# Mutating a nanobody against a cupin domain

An aspartate sits in a loop of the target, a cupin domain-containing protein from the Terrabacteria group, just ahead of a helix bearing greasy side chains. Our binder, a nanobody, is modelled against this mixed surface. All structures and binding outcomes here come from computation rather than measurement.

Target sequence: MEIEREGQPATLGTGHAAVRFSNPTTGGDVMPTIRAEFHRLRAGAVSEPRREVGSSVWQVFAGSGSVSISGIKHLLDRGDLFVVPSWAEYQLTSGDGLDLFRFSDAPIFEALGLYRIEVGR

Starting nanobody, numbered sequentially along the chain: EVQLVESGGGLVQAGESLRLSCAASGSTSGIFFWGWYRQPPGKQREGVAAITWLGTIAYAESVKGRFAISKANAKNTVYLQMNSLRPEDTAVYYCKVYRGGRSYWGQGTQVTVSS

The aspartate is the target's D105, and the helix carries I108, F109 and L112. The binder's CDR2 surrounds D105, while CDR1 and CDR3 reach the target's loop around T33. Each mutant is compared with the parent sequence, meaning the best design so far.

## L54R

For binding to the target, L54R is predicted to be harmful. The binder's L54, in CDR2, rests against the target's S55, S104 and D105. Arginine could in principle pair with D105, yet the mutant cannot be placed reliably on the target.

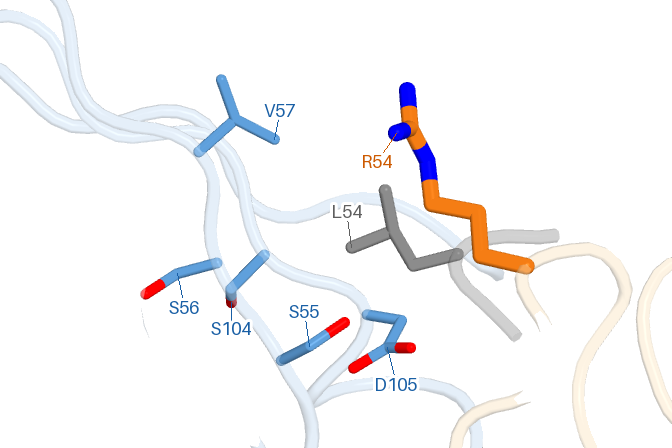
L54R near the target's S55, S104 and D105, with the old side chain gray, the new one orange and target residues blue. Only one of the repeated predictions is pictured each time, with dashes for its possible hydrogen bonds; only those that persist from model to model count as bonds in the text.

## L54N

The computed verdict on L54N is that binding worsens. Asparagine is neutral and close to leucine in size, but the binding pose becomes uncertain. Leucine's nonpolar surface may matter even among these polar neighbors.

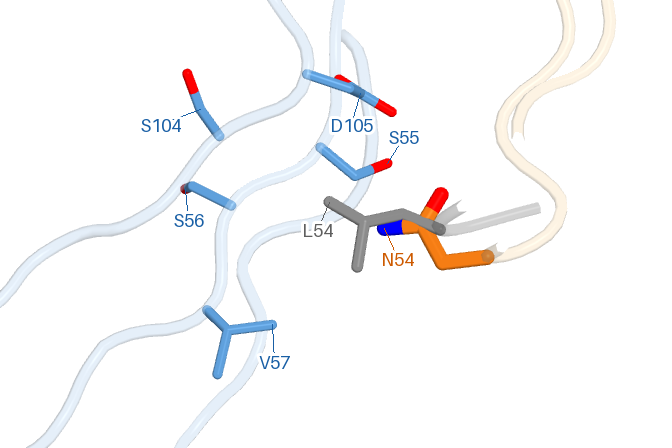
L54N, laid onto the parent's pose, near the target's S55, S104 and D105.

## Y59I

What Y59I does to predicted binding, relative to the parent sequence, is reduce it. This CDR2 tyrosine only grazes the target's L114, yet isoleucine leaves the complex poorly defined. So faint a contact does not explain the loss.

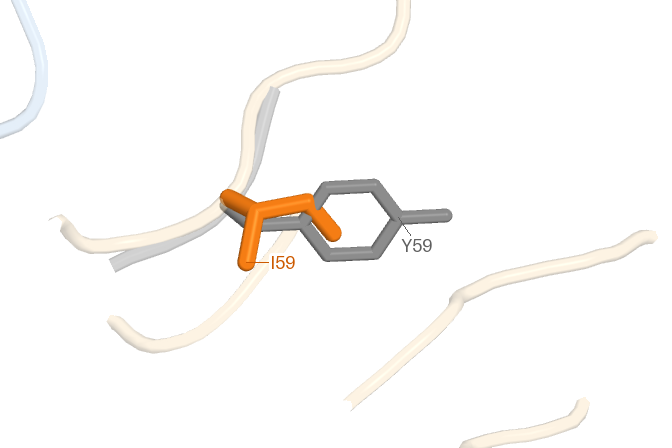
Y59I, with no target residue close enough to be drawn.

## F33L

Consider F33L, which is expected to hurt binding. The binder's F33, in CDR1, lies against the target's I108. Leucine keeps the position hydrophobic but yields no dependable pose, so greasiness alone seems insufficient.

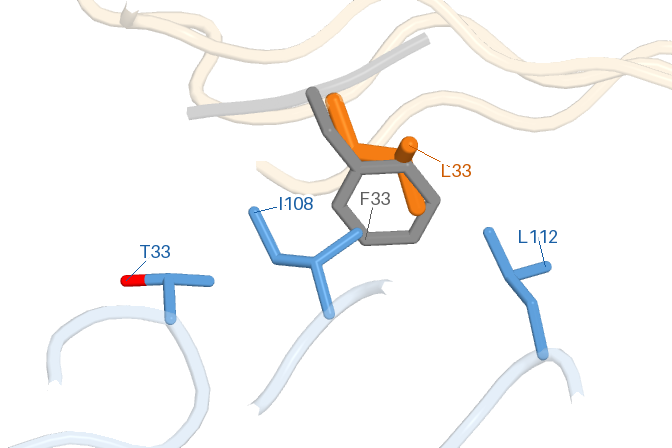
F33L near the target's T33, I108 and L112.

## L54D

What L54D does, basically, is reduce predicted binding. No trustworthy arrangement replaces leucine's contacts with the target's S55, S104 and D105. A carboxylate beside D105 would plausibly be repelled, besides being costly to bury.

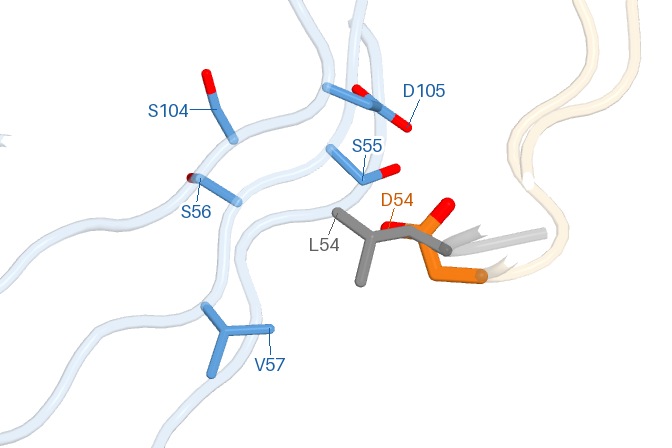
L54D, laid onto the parent's pose, near the target's S55, S104 and D105.

## F32R/L54E

The binder is changed by F32R/L54E, and predicted binding suffers. F32, in CDR1, normally covers the target's T33 and I34, while L54 borders D105. Both hydrophobic side chains become charged and the pose is left in doubt, so either mutation could be responsible.

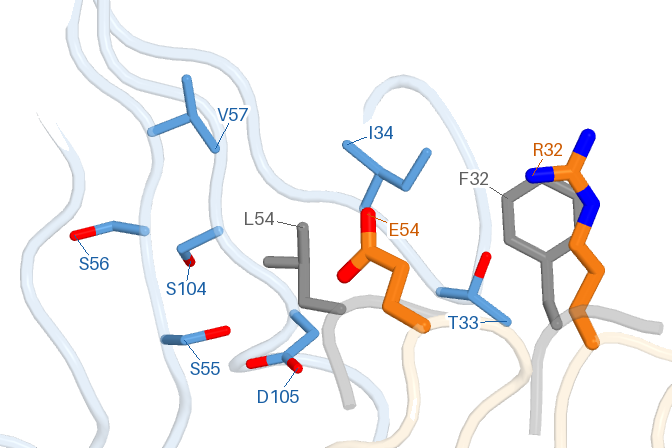
F32R/L54E near the target's T33, I34, S55 and D105.

## W53Y/T56S

For binding to the target, W53Y/T56S is predicted to be beneficial. In CDR2, tyrosine keeps tryptophan's hydrogen bond to the target's T33 backbone and its contact with D105, but touches I108 instead of I34.

Serine drops threonine's methyl group and keeps the hydroxyl. It still hydrogen-bonds to the target's D105 and to both the side chain and backbone of S55, and still meets G54 and F109. This mutant cannot tell us which mutation helps, and both enter the parent sequence.

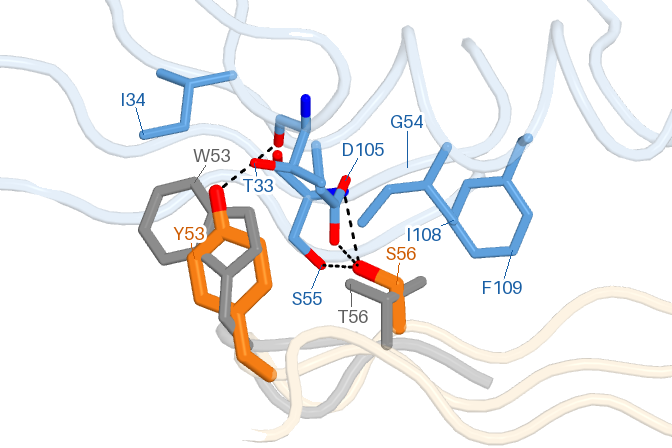
W53Y/T56S among the target's T33, I34, S55, D105, I108 and F109.

## F33K/I57E

The computed verdict on F33K/I57E is much worse binding. The binder's F33 now touches the target's I108 and L112, while I57, in CDR2, brushes S86 and F109. With two new charges beside the helix, no reliable pose emerges, and the blame cannot be divided.

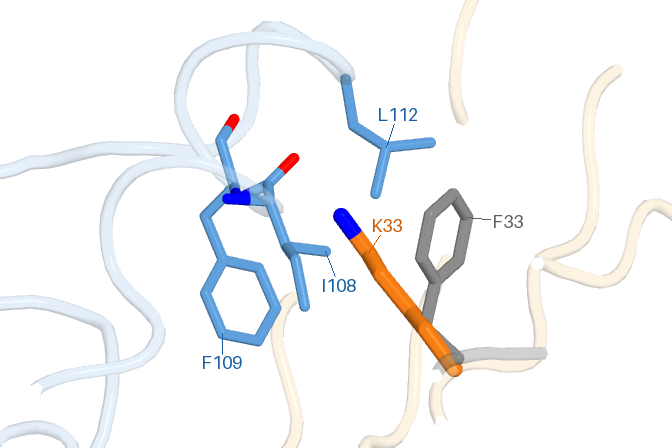
F33K, laid onto the parent's pose, near the target's I108, F109 and L112.

## T52N

What T52N does to predicted binding is reduce it sharply. The binder's T52, in CDR2, hydrogen-bonds to the target's D105 while nestling against I108 and F109. Asparagine can also donate a hydrogen bond, but the complex becomes uncertain. Threonine's compact pairing of hydroxyl and methyl probably suits this boundary between charge and grease.

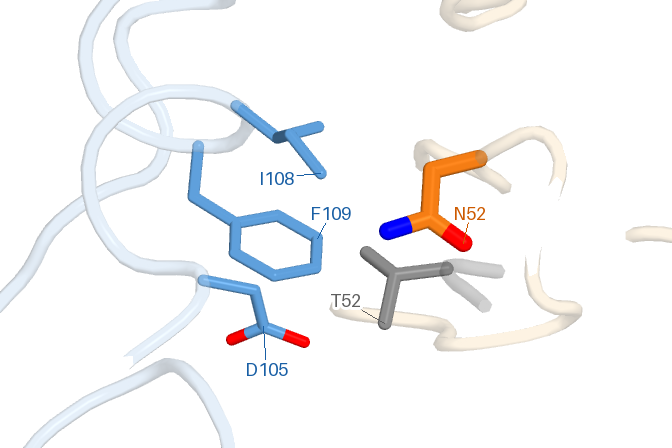
T52N near the target's D105, I108 and F109.

## F33D

Next is F33D, which is expected to help binding greatly. Aspartate keeps phenylalanine's contact with the target's I108 and gives up L112. Elsewhere, the binder's G47 gains a backbone-to-backbone hydrogen bond with L112, A50 meets F109, and Y53 settles against the target's T33. The binder's F32 loses T33, and A58 loses L114.

An acid beside isoleucine is no obvious match, and its own contacts do not explain the gain. A shorter side chain may let the binder seat differently, though leucine's earlier result suggests that shrinking is not enough. F33D joins the parent sequence.

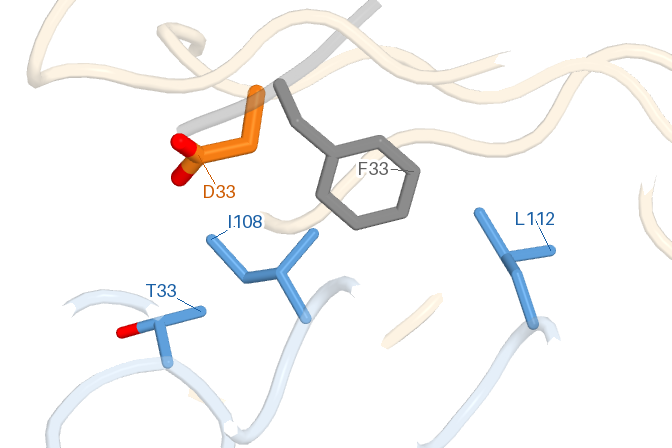
F33D near the target's T33, I108 and L112.

## T52D

What T52D does, basically, is cut predicted binding severely. The binder's hydrogen-bond donor to the target's D105 becomes a like charge, next to the nonpolar I108 and F109. That mismatch may be why no credible pose is found.

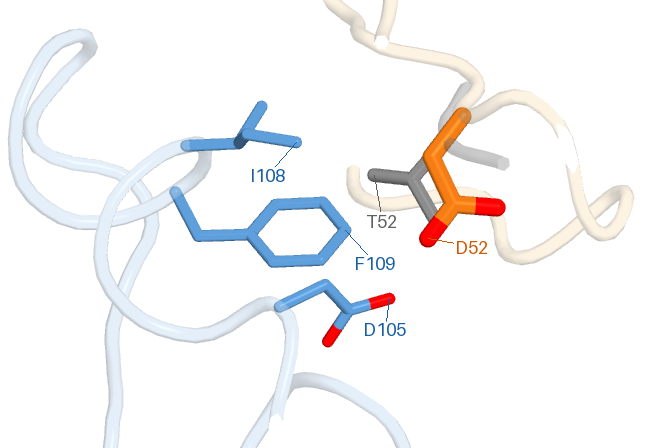
T52D, laid onto the parent's pose, near the target's D105, I108 and F109.

## Y53W

The binder is changed by Y53W, and predicted binding improves. The restored tryptophan keeps the hydrogen bond to the target's T33 backbone and the contact with D105, trading packing against T33 and I108 for I34. The binder's D33 now reaches the target's T33, A50 reaches L112 and A58 regains L114, while Y98 in CDR3 leaves I108.

The larger ring may fit better against I34. The result also hints that T56S drove the earlier paired gain, although position 33 of the binder has changed since. W53 is carried forward.

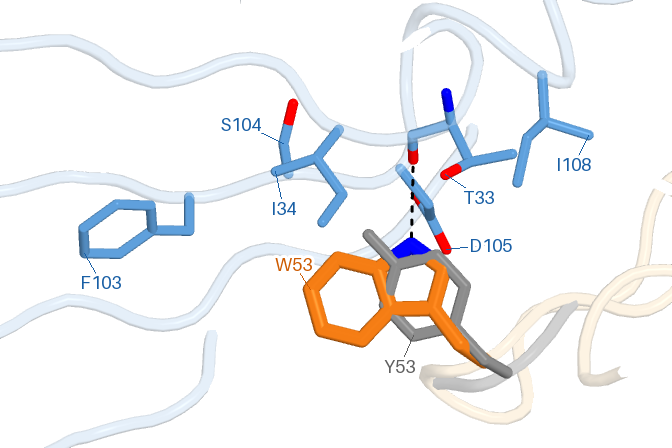
Y53W near the target's T33, I34, D105 and I108.

## T52N alongside D33 and W53

For binding to the target, T52N is predicted to be very harmful in this parent sequence too. Threonine still bridges the target's D105, I108 and F109, and asparagine again leaves the pose unresolved. The preference appears to survive changes nearby.

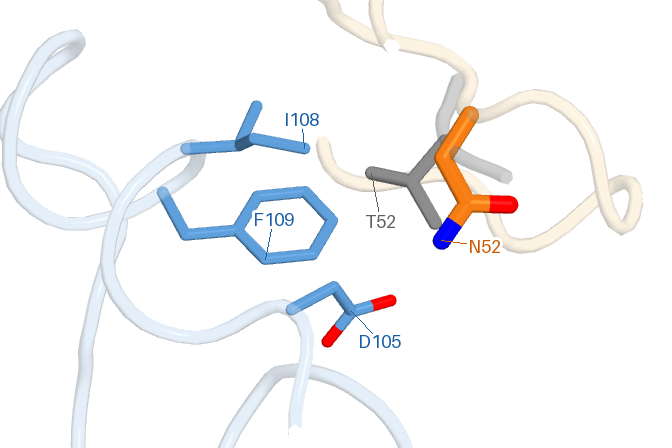
T52N, laid onto the parent's pose, near the target's D105, I108 and F109.

## L54R/A58P

The computed verdict on L54R/A58P is a steep decline in binding. The binder's L54 contacts the target's S55 and D105, and A58, also in CDR2, contacts F109 and L114. The mutant has no well-defined placement. Arginine was already unfavorable alone, and proline may distort the backbone, but its share is unknown.

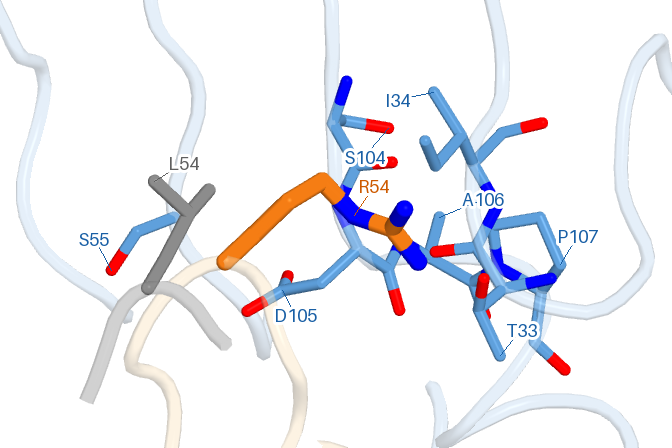
L54R, laid onto the parent's pose, near the target's S55, S104 and D105.

## S56H

What S56H does to predicted binding is lower it greatly. The binder's serine tucks against the target's G54 and F109, hydrogen-bonding to S55 and D105. With histidine the pose is unreliable, probably because a ring cannot fit where a small hydroxyl makes these bonds.

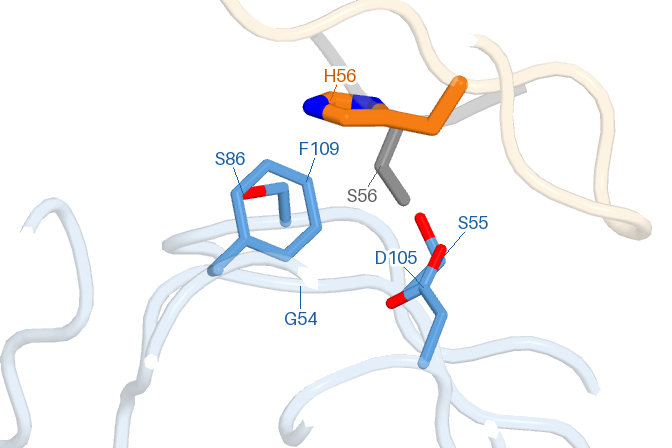
S56H near the target's G54, S55, D105 and F109.

## T52K

Take T52K, which is expected to hurt binding badly. Lysine complements the charge of the target's D105, yet gives no convincing complex. Its long chain likely overshoots the space that threonine fills between D105, I108 and F109.

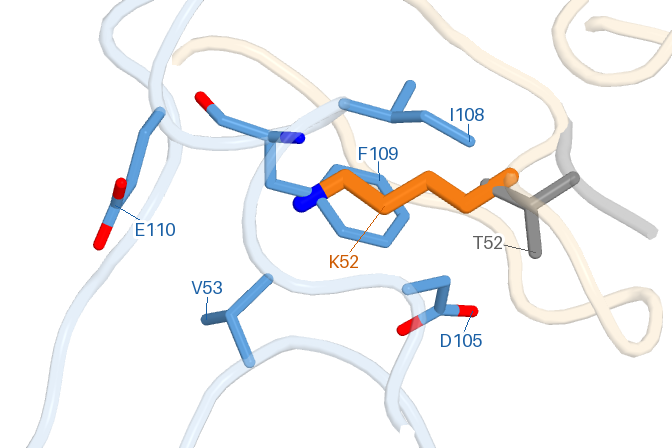
T52K, laid onto the parent's pose, near the target's D105, I108 and F109.

## A58F

What A58F does, basically, is weaken predicted binding by a wide margin. Phenylalanine keeps alanine's contacts with the target's F109 and L114 and adds V53, while the binder's L54 gains S104. However, the binder's A50 loses both F109 and L112, and its S56 loses the target's G54. The ring seems to act as a wedge, making contacts at its neighbors' expense.

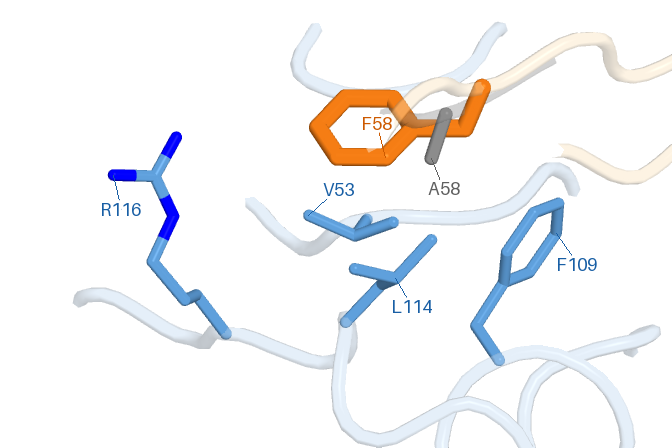
A58F near the target's V53, F109 and L114.

## T52Y

The binder is changed by T52Y, and predicted binding falls heavily. Tyrosine has a hydroxyl, but holds it far beyond where threonine's meets the target's D105. The binding mode becomes uncertain, plausibly because the ring also crowds I108 and F109.

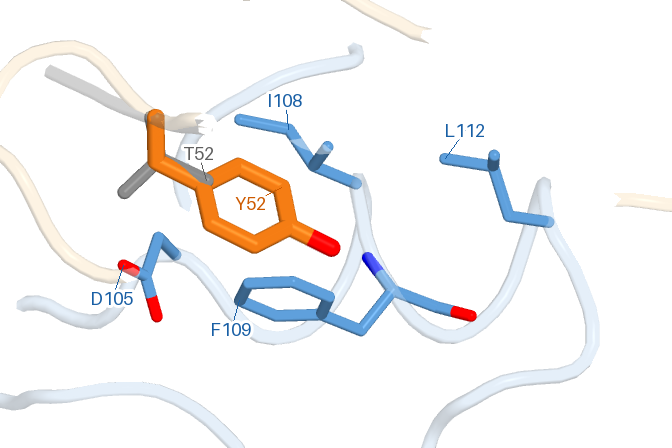
T52Y, laid onto the parent's pose, near the target's D105, I108, F109 and L112.

## What this target wants

The best design differs from the start by F33D/T56S. It is predicted to bind far better, with a confidently modelled interface.

Final sequence: EVQLVESGGGLVQAGESLRLSCAASGSTSGIFDWGWYRQPPGKQREGVAAITWLGSIAYAESVKGRFAISKANAKNTVYLQMNSLRPEDTAVYYCKVYRGGRSYWGQGTQVTVSS

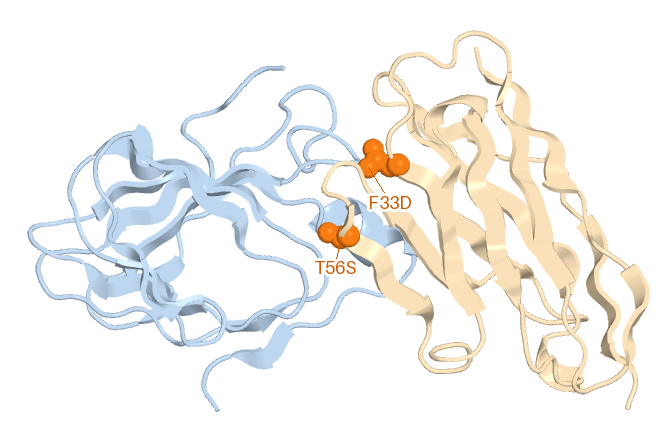
The final complex, with the target pale blue, the binder pale orange and the side chains that differ from the start as orange spheres.

The predictions favor small hydroxyl side chains around the target's D105: threonine at binder position 52, and serine at 56, where it also bonds to the target's S55. Between them, they favor tryptophan at 53, bonded to the target's T33 backbone and lying against I34, and nonpolar leucine at 54.

Along the target's helix, the models favor a close fit. The binder's A50 and A58 lie against F109, framework Y37 meets L112, and aspartate is the best residue tried at 33, beside I108, for reasons that remain unclear. The binder's Y98 covers the target's P32 and T33, though it was never varied.

The predictions argue against larger side chains at binder positions 52, 56 and 58, polar or charged ones at 54, and isoleucine in place of Y59. They also give no support to aiming a positive charge at D105 from 52 or 54, where shape appears to count for more than opposite charge.